User: A loop tryptophan stands out in this site on a membrane protein from Mycobacterium haemophilum. How does the minibinder meet it?

Target: MNWTTVAGSLATCVMTIAATPAAPLPSAHAKNGDTHVTGEGLEQTLDCNDSTLMVDGTANIVTAKGTCWAVTLMGSSNTVIADTVINDITVYGWDQTVFFHNGEPFIKDRGRELGMVNRLQRVPG

Starting binder: MSKEEAFELLKKILELAKNGEFKTSRAKLEAIAIIQYIVIDELNEDELAVFKEIIGSGEFSASQKEKLEKILSKFSSEMQEGILATFDYFLNQ

The two are predicted to dock like this:
Amino acid sequence: MNWTTVAGSLATCVMTIAATPAAPLPSAHAKNGDTHVTGEGLEQTLDCNDSTLMVDGTANIVTAKGTCWAVTLMGSSNTVIADTVINDITVYGWDQTVFFHNGEPFIKDRGRELGMVNRLQRVPG
Amino acid sequence: MSKEEAFELLKKILELAKNGEFKTSRAKLEAIAIIQYIVIDELNEDELAVFKEIIGSGEFSASQKEKLEKILSKFSSEMQEGILATFDYFLNQ
């Protein structure tokens, strides 16, 4: 995470504090930085383009085309439908859904550690 | 997102909720998710149970506040104060 590879999310028009760079030592990190969706009740279709998709807020629905390095959700009732996720899917909070078609990501349901319910699974399709 | 960036977001959520610019029920759920993001990797099993009790009951009693203060002493004073204020606002009205 330490090296700045200049790759911002085009979706970060409101929340500039979320932009994050990465280091290159031959890195296993996302090569195209982060894609942020922050809001309430947003519905978006976007190309992940090898970035980490970060969704924070409430009741957002994101259809992520292409390949996501990772998917991170922080909030409640968000839904991500992703084509491909490579590294991990990590979720904080309640009632969130990540469906993904391809990839072998490590699944981390951190909400479950506090008794929260989320749905994180591969789906046909 | 760094923990410091997440804490800045938490403060903004609380301000928007207090000003009536963010629906309070949704703000509460998002705020608790952000707090989880900030703290969960630093909690042992007993400390996690305290958070689970507070969140599950929906109440933030004086006894629970005392327990939480001890847990949060491992975080910066600013984070400790902000997290406590968030629970107090959303759970004690």

Reply: Binder residues L29 and I32 in helix 2 and I55 in helix 3 lie against that tryptophan, target W94. Helix 2 also reaches target M74, Y92 and R110. All structures and binding changes here are computed, not measured. Each mutant is compared with the template, the best binder so far.

User: Does the A33S, L48I mutant lose affinity for the target?

Reply: No, it gains predicted affinity and becomes the template. In helix 2, A33 rests on target G75; serine adds a hydrogen bond to that backbone and reaches target M74 and Y92. In helix 3, I48 only grazes target L114, which L48 lies against. The serine plausibly helps, but is not tested alone.

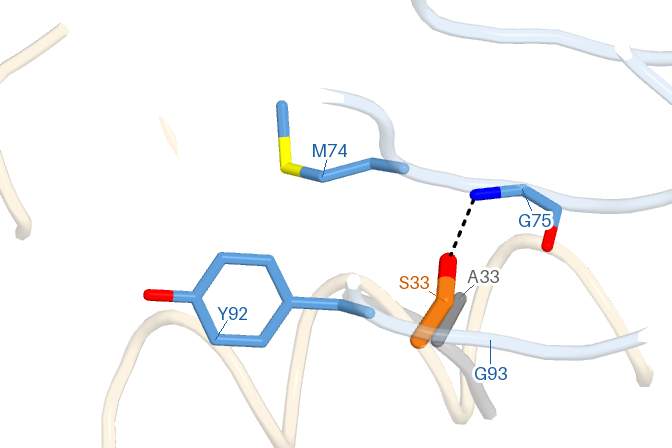
A33S beside target M74, G75 and Y92, with the old side chain gray, the new one orange and target residues blue. These views use one predicted model apiece and draw its polar contacts as dashes; the discussion ignores those that don't recur across predictions.

User: So if I introduce L29V, E30N and F51Y, does binding go down?

Reply: Yes, predicted binding drops sharply, with no reliable placement. In the template, L29 covers target S76 and W94, E30 sits near acidic target E40 and D56, and F51 brushes target L114. Any of these replacements could be responsible.

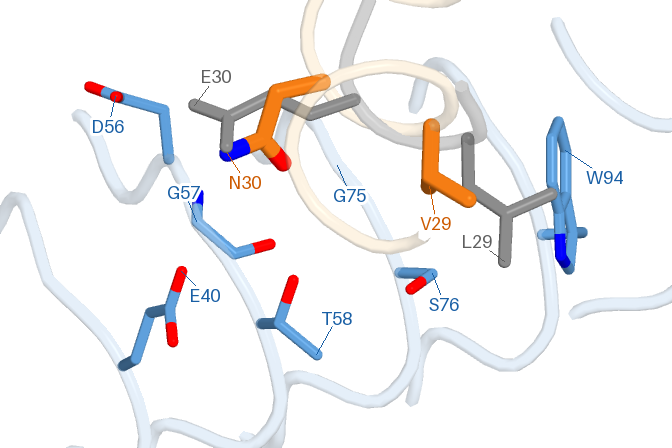
E30N and L29V near target D56, S76 and W94.

User: Suppose L9A, Q36R and K52R were present. Would this be a poorer binder?

Reply: Yes, a much poorer one in prediction, with no dependable pose. L9 skims target D56, and K52 leans on target L114. Q36 hydrogen-bonds to the target G93 backbone amid Y92, L114 and M116, greasy surroundings that may suit a charge badly.

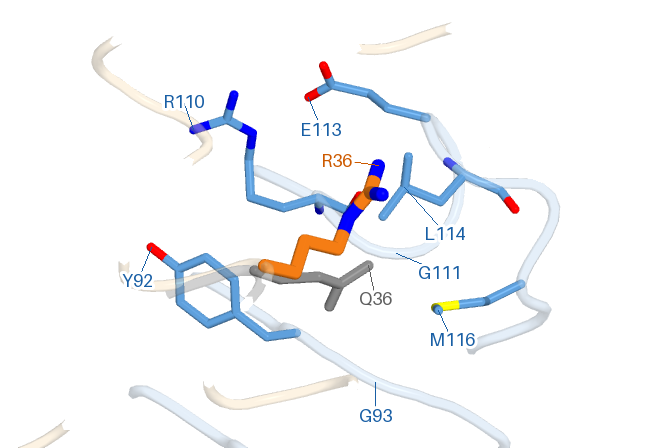
Q36R laid onto the earlier pose, near target Y92, G93 and L114.

User: Rate L29R as positive, negative, or null for affinity.

Reply: Strongly positive, most likely, and it is carried forward. Arginine keeps leucine's contacts with target S76 and W94 and adds a salt bridge to target D95. Its hydrocarbon stem can cover the ring while its charged tip reaches the acid, which probably explains the gain.

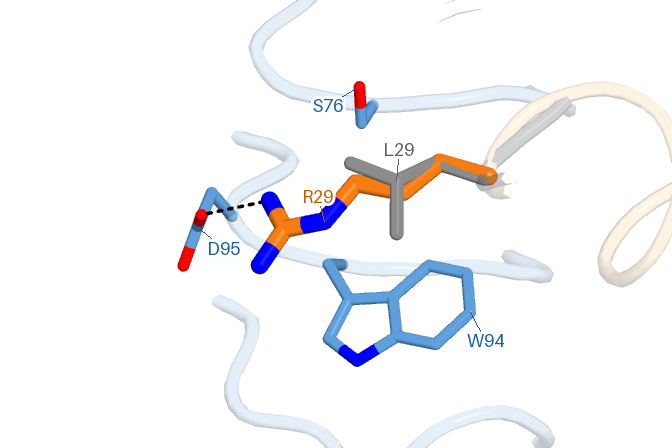
L29R with target S76, W94 and D95.

User: Consider R26K, R29L and Q36M. Do they raise, lower, or preserve binding?

Reply: They lower predicted binding greatly. K26 still meets target T58, but L29 gives up the bridge to target D95, and M36 loses glutamine's hydrogen bonds to the target G93 and R110 backbones. Undoing L29R probably accounts for some of this.

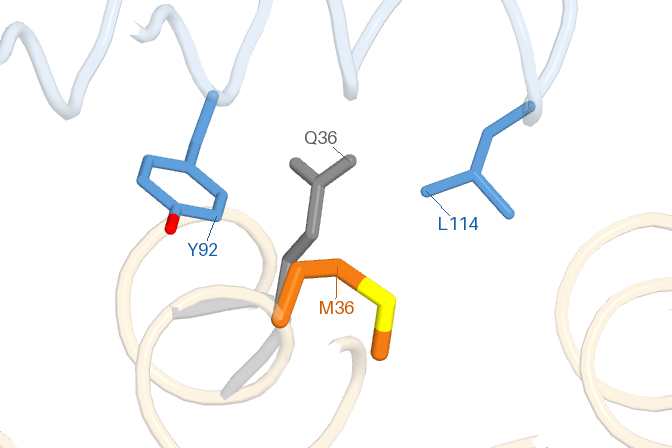
Q36M near target Y92 and L114, with the old binder laid onto the new pose.

User: Is E30A, I40V, F51K an improvement or a regression over the template?

Reply: A large predicted regression, with no trustworthy pose. Alanine cannot make E30's side-chain hydrogen bonding to target T58, valine shortens I40 where it meets target R110 and E113, and lysine puts a charge near target L114. Their effects cannot be separated.

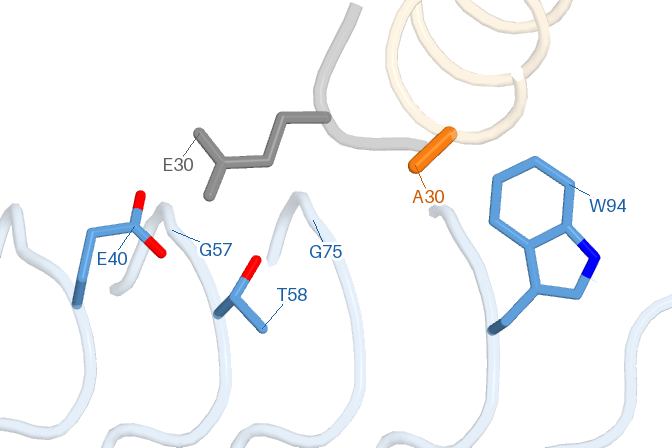
E30A laid onto the earlier pose, near target E40, G57 and T58.

User: Does the K23P mutant lose affinity?

Reply: Yes, predicted affinity is lost. Neither residue makes steady contact with the target, so contacts do not explain it. Proline might constrain the binder loop before helix 2.

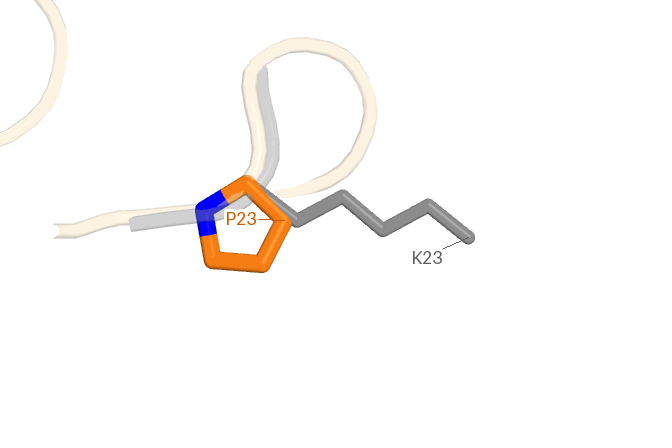
K23P, with no target residue close enough to be drawn.

User: If I introduce Q36E and E69K, does binding go down?

Reply: Yes, it is expected to drop steeply, and the placement is uncertain. E69, in helix 4, has no lasting target contact. Q36 hydrogen-bonds to the target G93 and R110 backbones; glutamate lacks its amide donor, making that replacement the likelier cause.

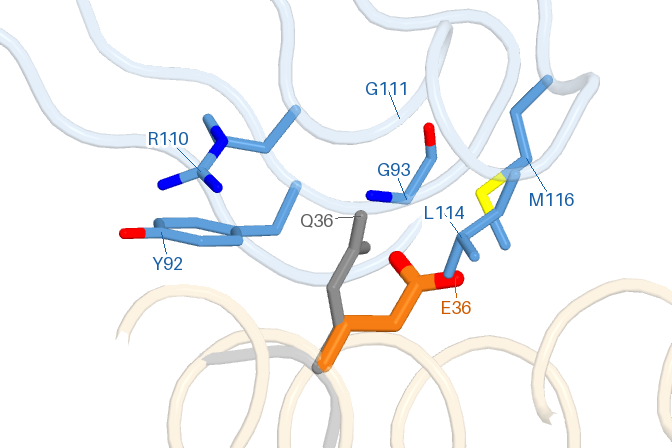
Q36E laid onto the earlier pose, near target Y92, G93 and R110.

User: Suppose R29A were present. Would the binder be poorer?

Reply: Yes, far poorer by prediction. Alanine still touches target W94 but loses S76 and the D95 bridge. Binder E30 also loses its hydrogen bonds to target T58, so arginine may be steadying its neighbor in this template.

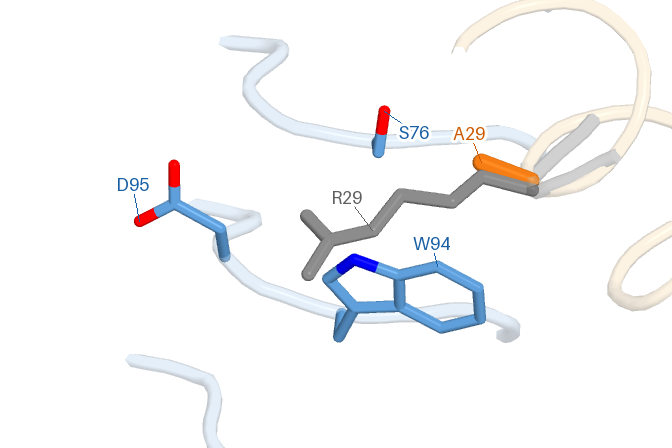
R29A with target S76, W94 and D95.

User: Rate R26D as positive, negative, or null.

Reply: Strongly negative, most likely. R26, in helix 2, rests on target T58, whereas aspartate makes no steady contact. Binder R29's bridge to target D95 disappears too. A short acid near target E40 may be repelled, unsettling the helix.

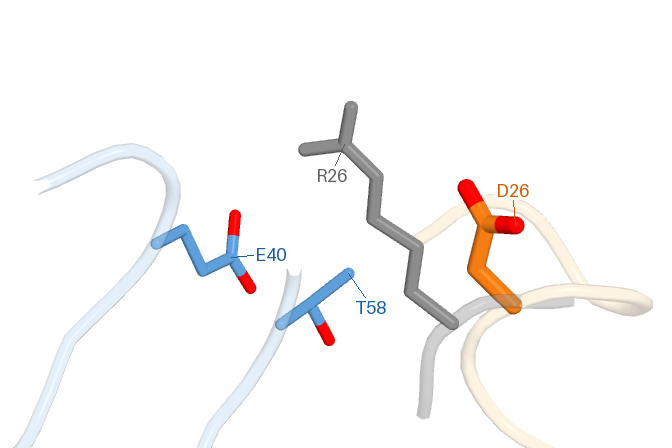
R26D near target E40 and T58.

User: Consider E30K with I32R. What happens to binding?

Reply: The pair lowers modelled binding severely, leaving no credible pose. Lysine might seem suited to nearby target E40, but it replaces E30's hydrogen bonding to target T58, while arginine replaces a compact hydrophobe against target W94. Either could be costly.

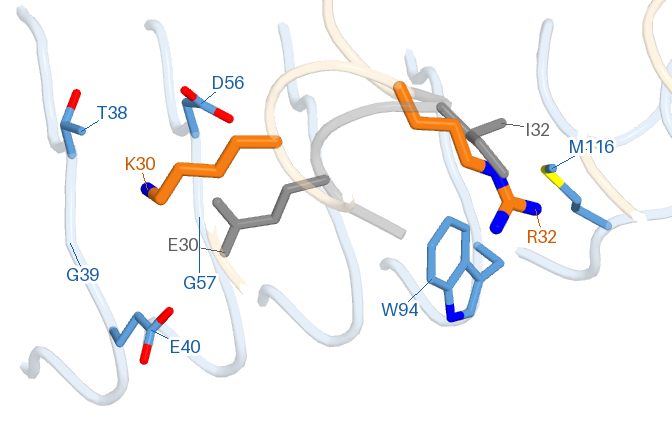
E30K and I32R near target E40, D56 and W94.

User: Is E30F, Q36L an improvement or a regression?

Reply: A predicted improvement, and the new template. F30 trades hydrogen bonds to target T58 for contact across target D56, G57 and M74, and removes a like charge near target E40. L36 trades backbone hydrogen bonds for contact with target L114 and M116. Nonpolar burial seems to outweigh the lost bonds, though neither replacement is isolated.

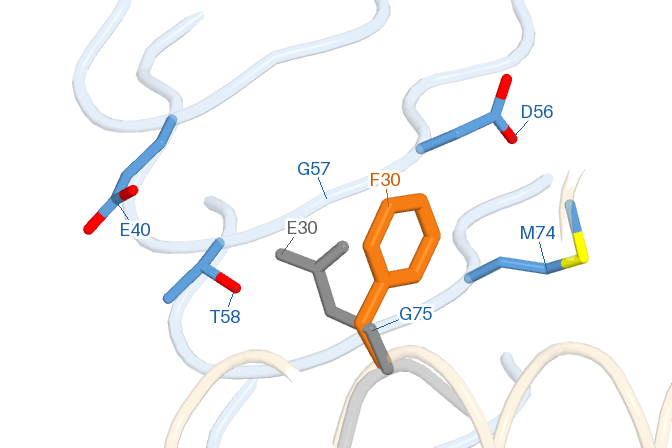
E30F against target D56, G57 and M74.

User: Does the I13V, F22Y, T24I mutant lose affinity?

Reply: No, it gains predicted affinity, and all three are kept. Positions 13 and 24 make no steady target contact before or after. Loop residue F22 only skims target E40, while tyrosine settles against it and hydrogen-bonds to target T58. That hydroxyl may contribute, though the credit is shared.

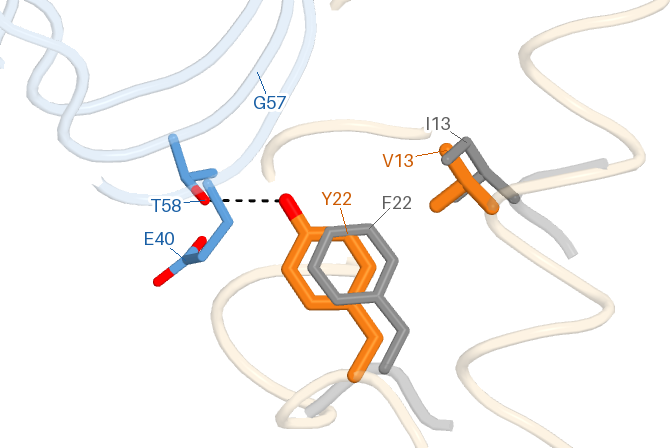
F22Y and I13V, with target E40, G57 and T58.

User: If I introduce M1Y and D41Q, does binding go down?

Reply: Yes, it drops heavily in prediction. M1 lies on target H36, M54 and M74, its backbone hydrogen-bonded to target D34. Tyrosine gains a bond to target D56 but loses D34 and H36. In helix 2, neutral Q41 forfeits D41's salt bridge to target R110. Both losses may matter.

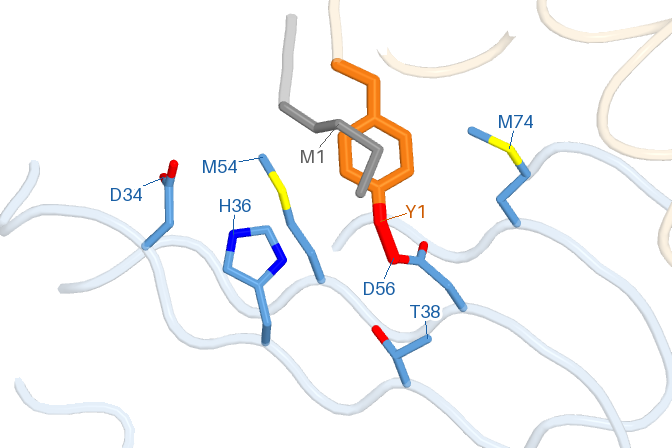
M1Y among target D34, H36, M54, D56 and M74.

User: Suppose Y22Q, R29L and S33F were present. Would the binder be poorer?

Reply: Yes, much poorer in the model, which cannot place it reliably. The replacements remove the ring against target E40, the charge facing target D95 and the hydroxyl at target G75. Phenylalanine is probably too bulky where serine sits so close to the target backbone.

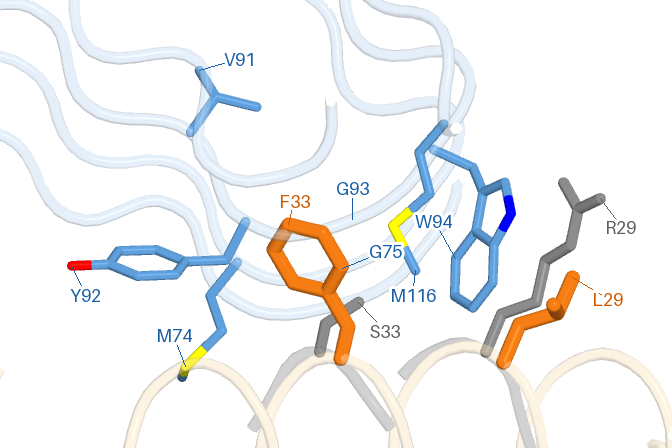
S33F and R29L laid onto the earlier pose, near target M74, G75 and W94.

User: Rate L9V, Y22F and I55N together as positive, negative, or null.

Reply: Strongly negative, most likely. V9, in helix 1, loses leucine's faint target contacts, and F22 loses the hydrogen bond to target T58. Polar N55 only brushes target W94 and M116, which isoleucine covers, so lost hydrophobic contact may add to the cost.

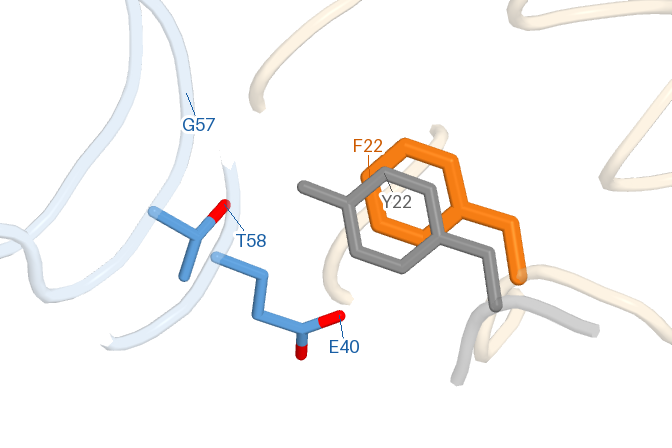
Y22F near target E40, G57 and T58.

User: Consider R29A on the present template. Does it raise, lower, or preserve binding?

Reply: It roughly preserves predicted binding, and the template stays. Alanine again keeps target W94 and loses S76 and D95, yet without the earlier penalty. Perhaps the intervening replacements, including F30 where E30 had lost its bonds, make the binder less reliant on arginine.

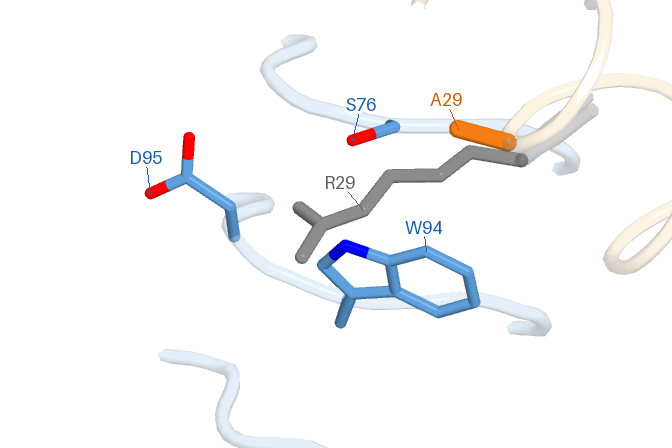
R29A beside target S76, W94 and D95.

User: Is M1E, I55F an improvement or a regression?

Reply: A predicted regression. E1 loses target D34 and M74 and brings a like charge near target D56. F55 keeps target M116 but exchanges W94 for L114. Repulsion and a poorer fit are both plausible.

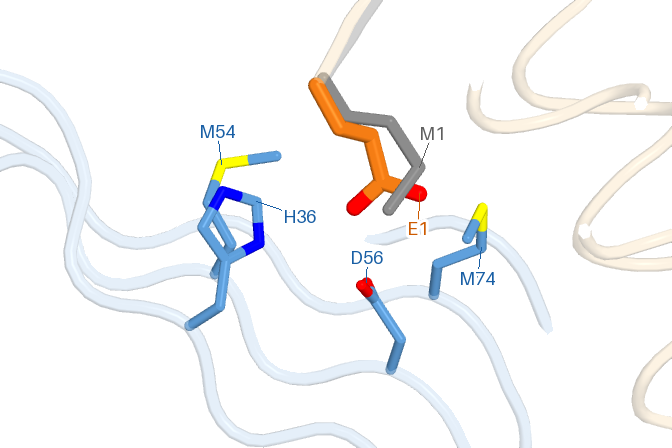
M1E near target H36, M54, D56 and M74, with the old binder laid onto the new pose.

User: Which design comes out best?

Reply: The one carrying I13V, F22Y, T24I, L29R, E30F, A33S, Q36L and L48I. It has a confidently modelled interface and is predicted to bind far better than the start.

Final binder: MSKEEAFELLKKVLELAKNGEYKISRAKRFAISIILYIVIDELNEDEIAVFKEIIGSGEFSASQKEKLEKILSKFSSEMQEGILATFDYFLNQ

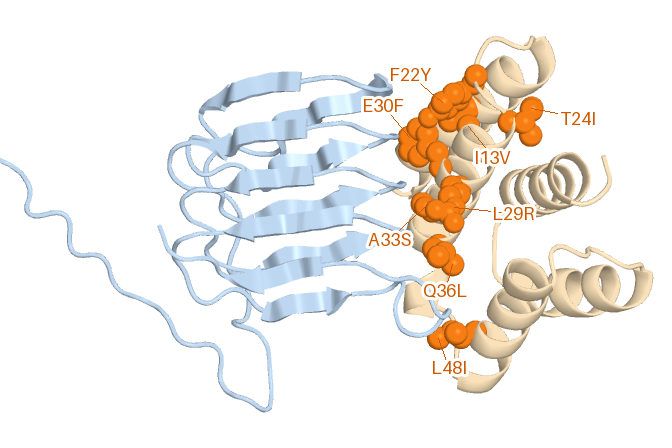
The final complex, target pale blue and binder pale orange, with side chains that differ from the start as orange spheres.

User: What does this target want from a binder?

Reply: The predictions favor a hydrophobic center, carried mostly by helix 2: I32 and I55 on target W94, F30 and Y37 on target M74, L36 by target L114 and M116, and I40 by target Y92. Position 33 appears to suit a small hydrogen-bond donor facing target G75, and position 1 a methionine over target M54.

Around that center, they favor polar partners: R26 for target E40, Y22 for target T58, D41 for target R110, and R29 for target D95, although that last bridge is dispensable in the final design.

They disfavor aspartate at binder position 26 and proline at 23. Less certainly, since these come only in combinations, avoid charges at 32 or 36, bulk at 33, an acid at 1 and a polar side chain at 55.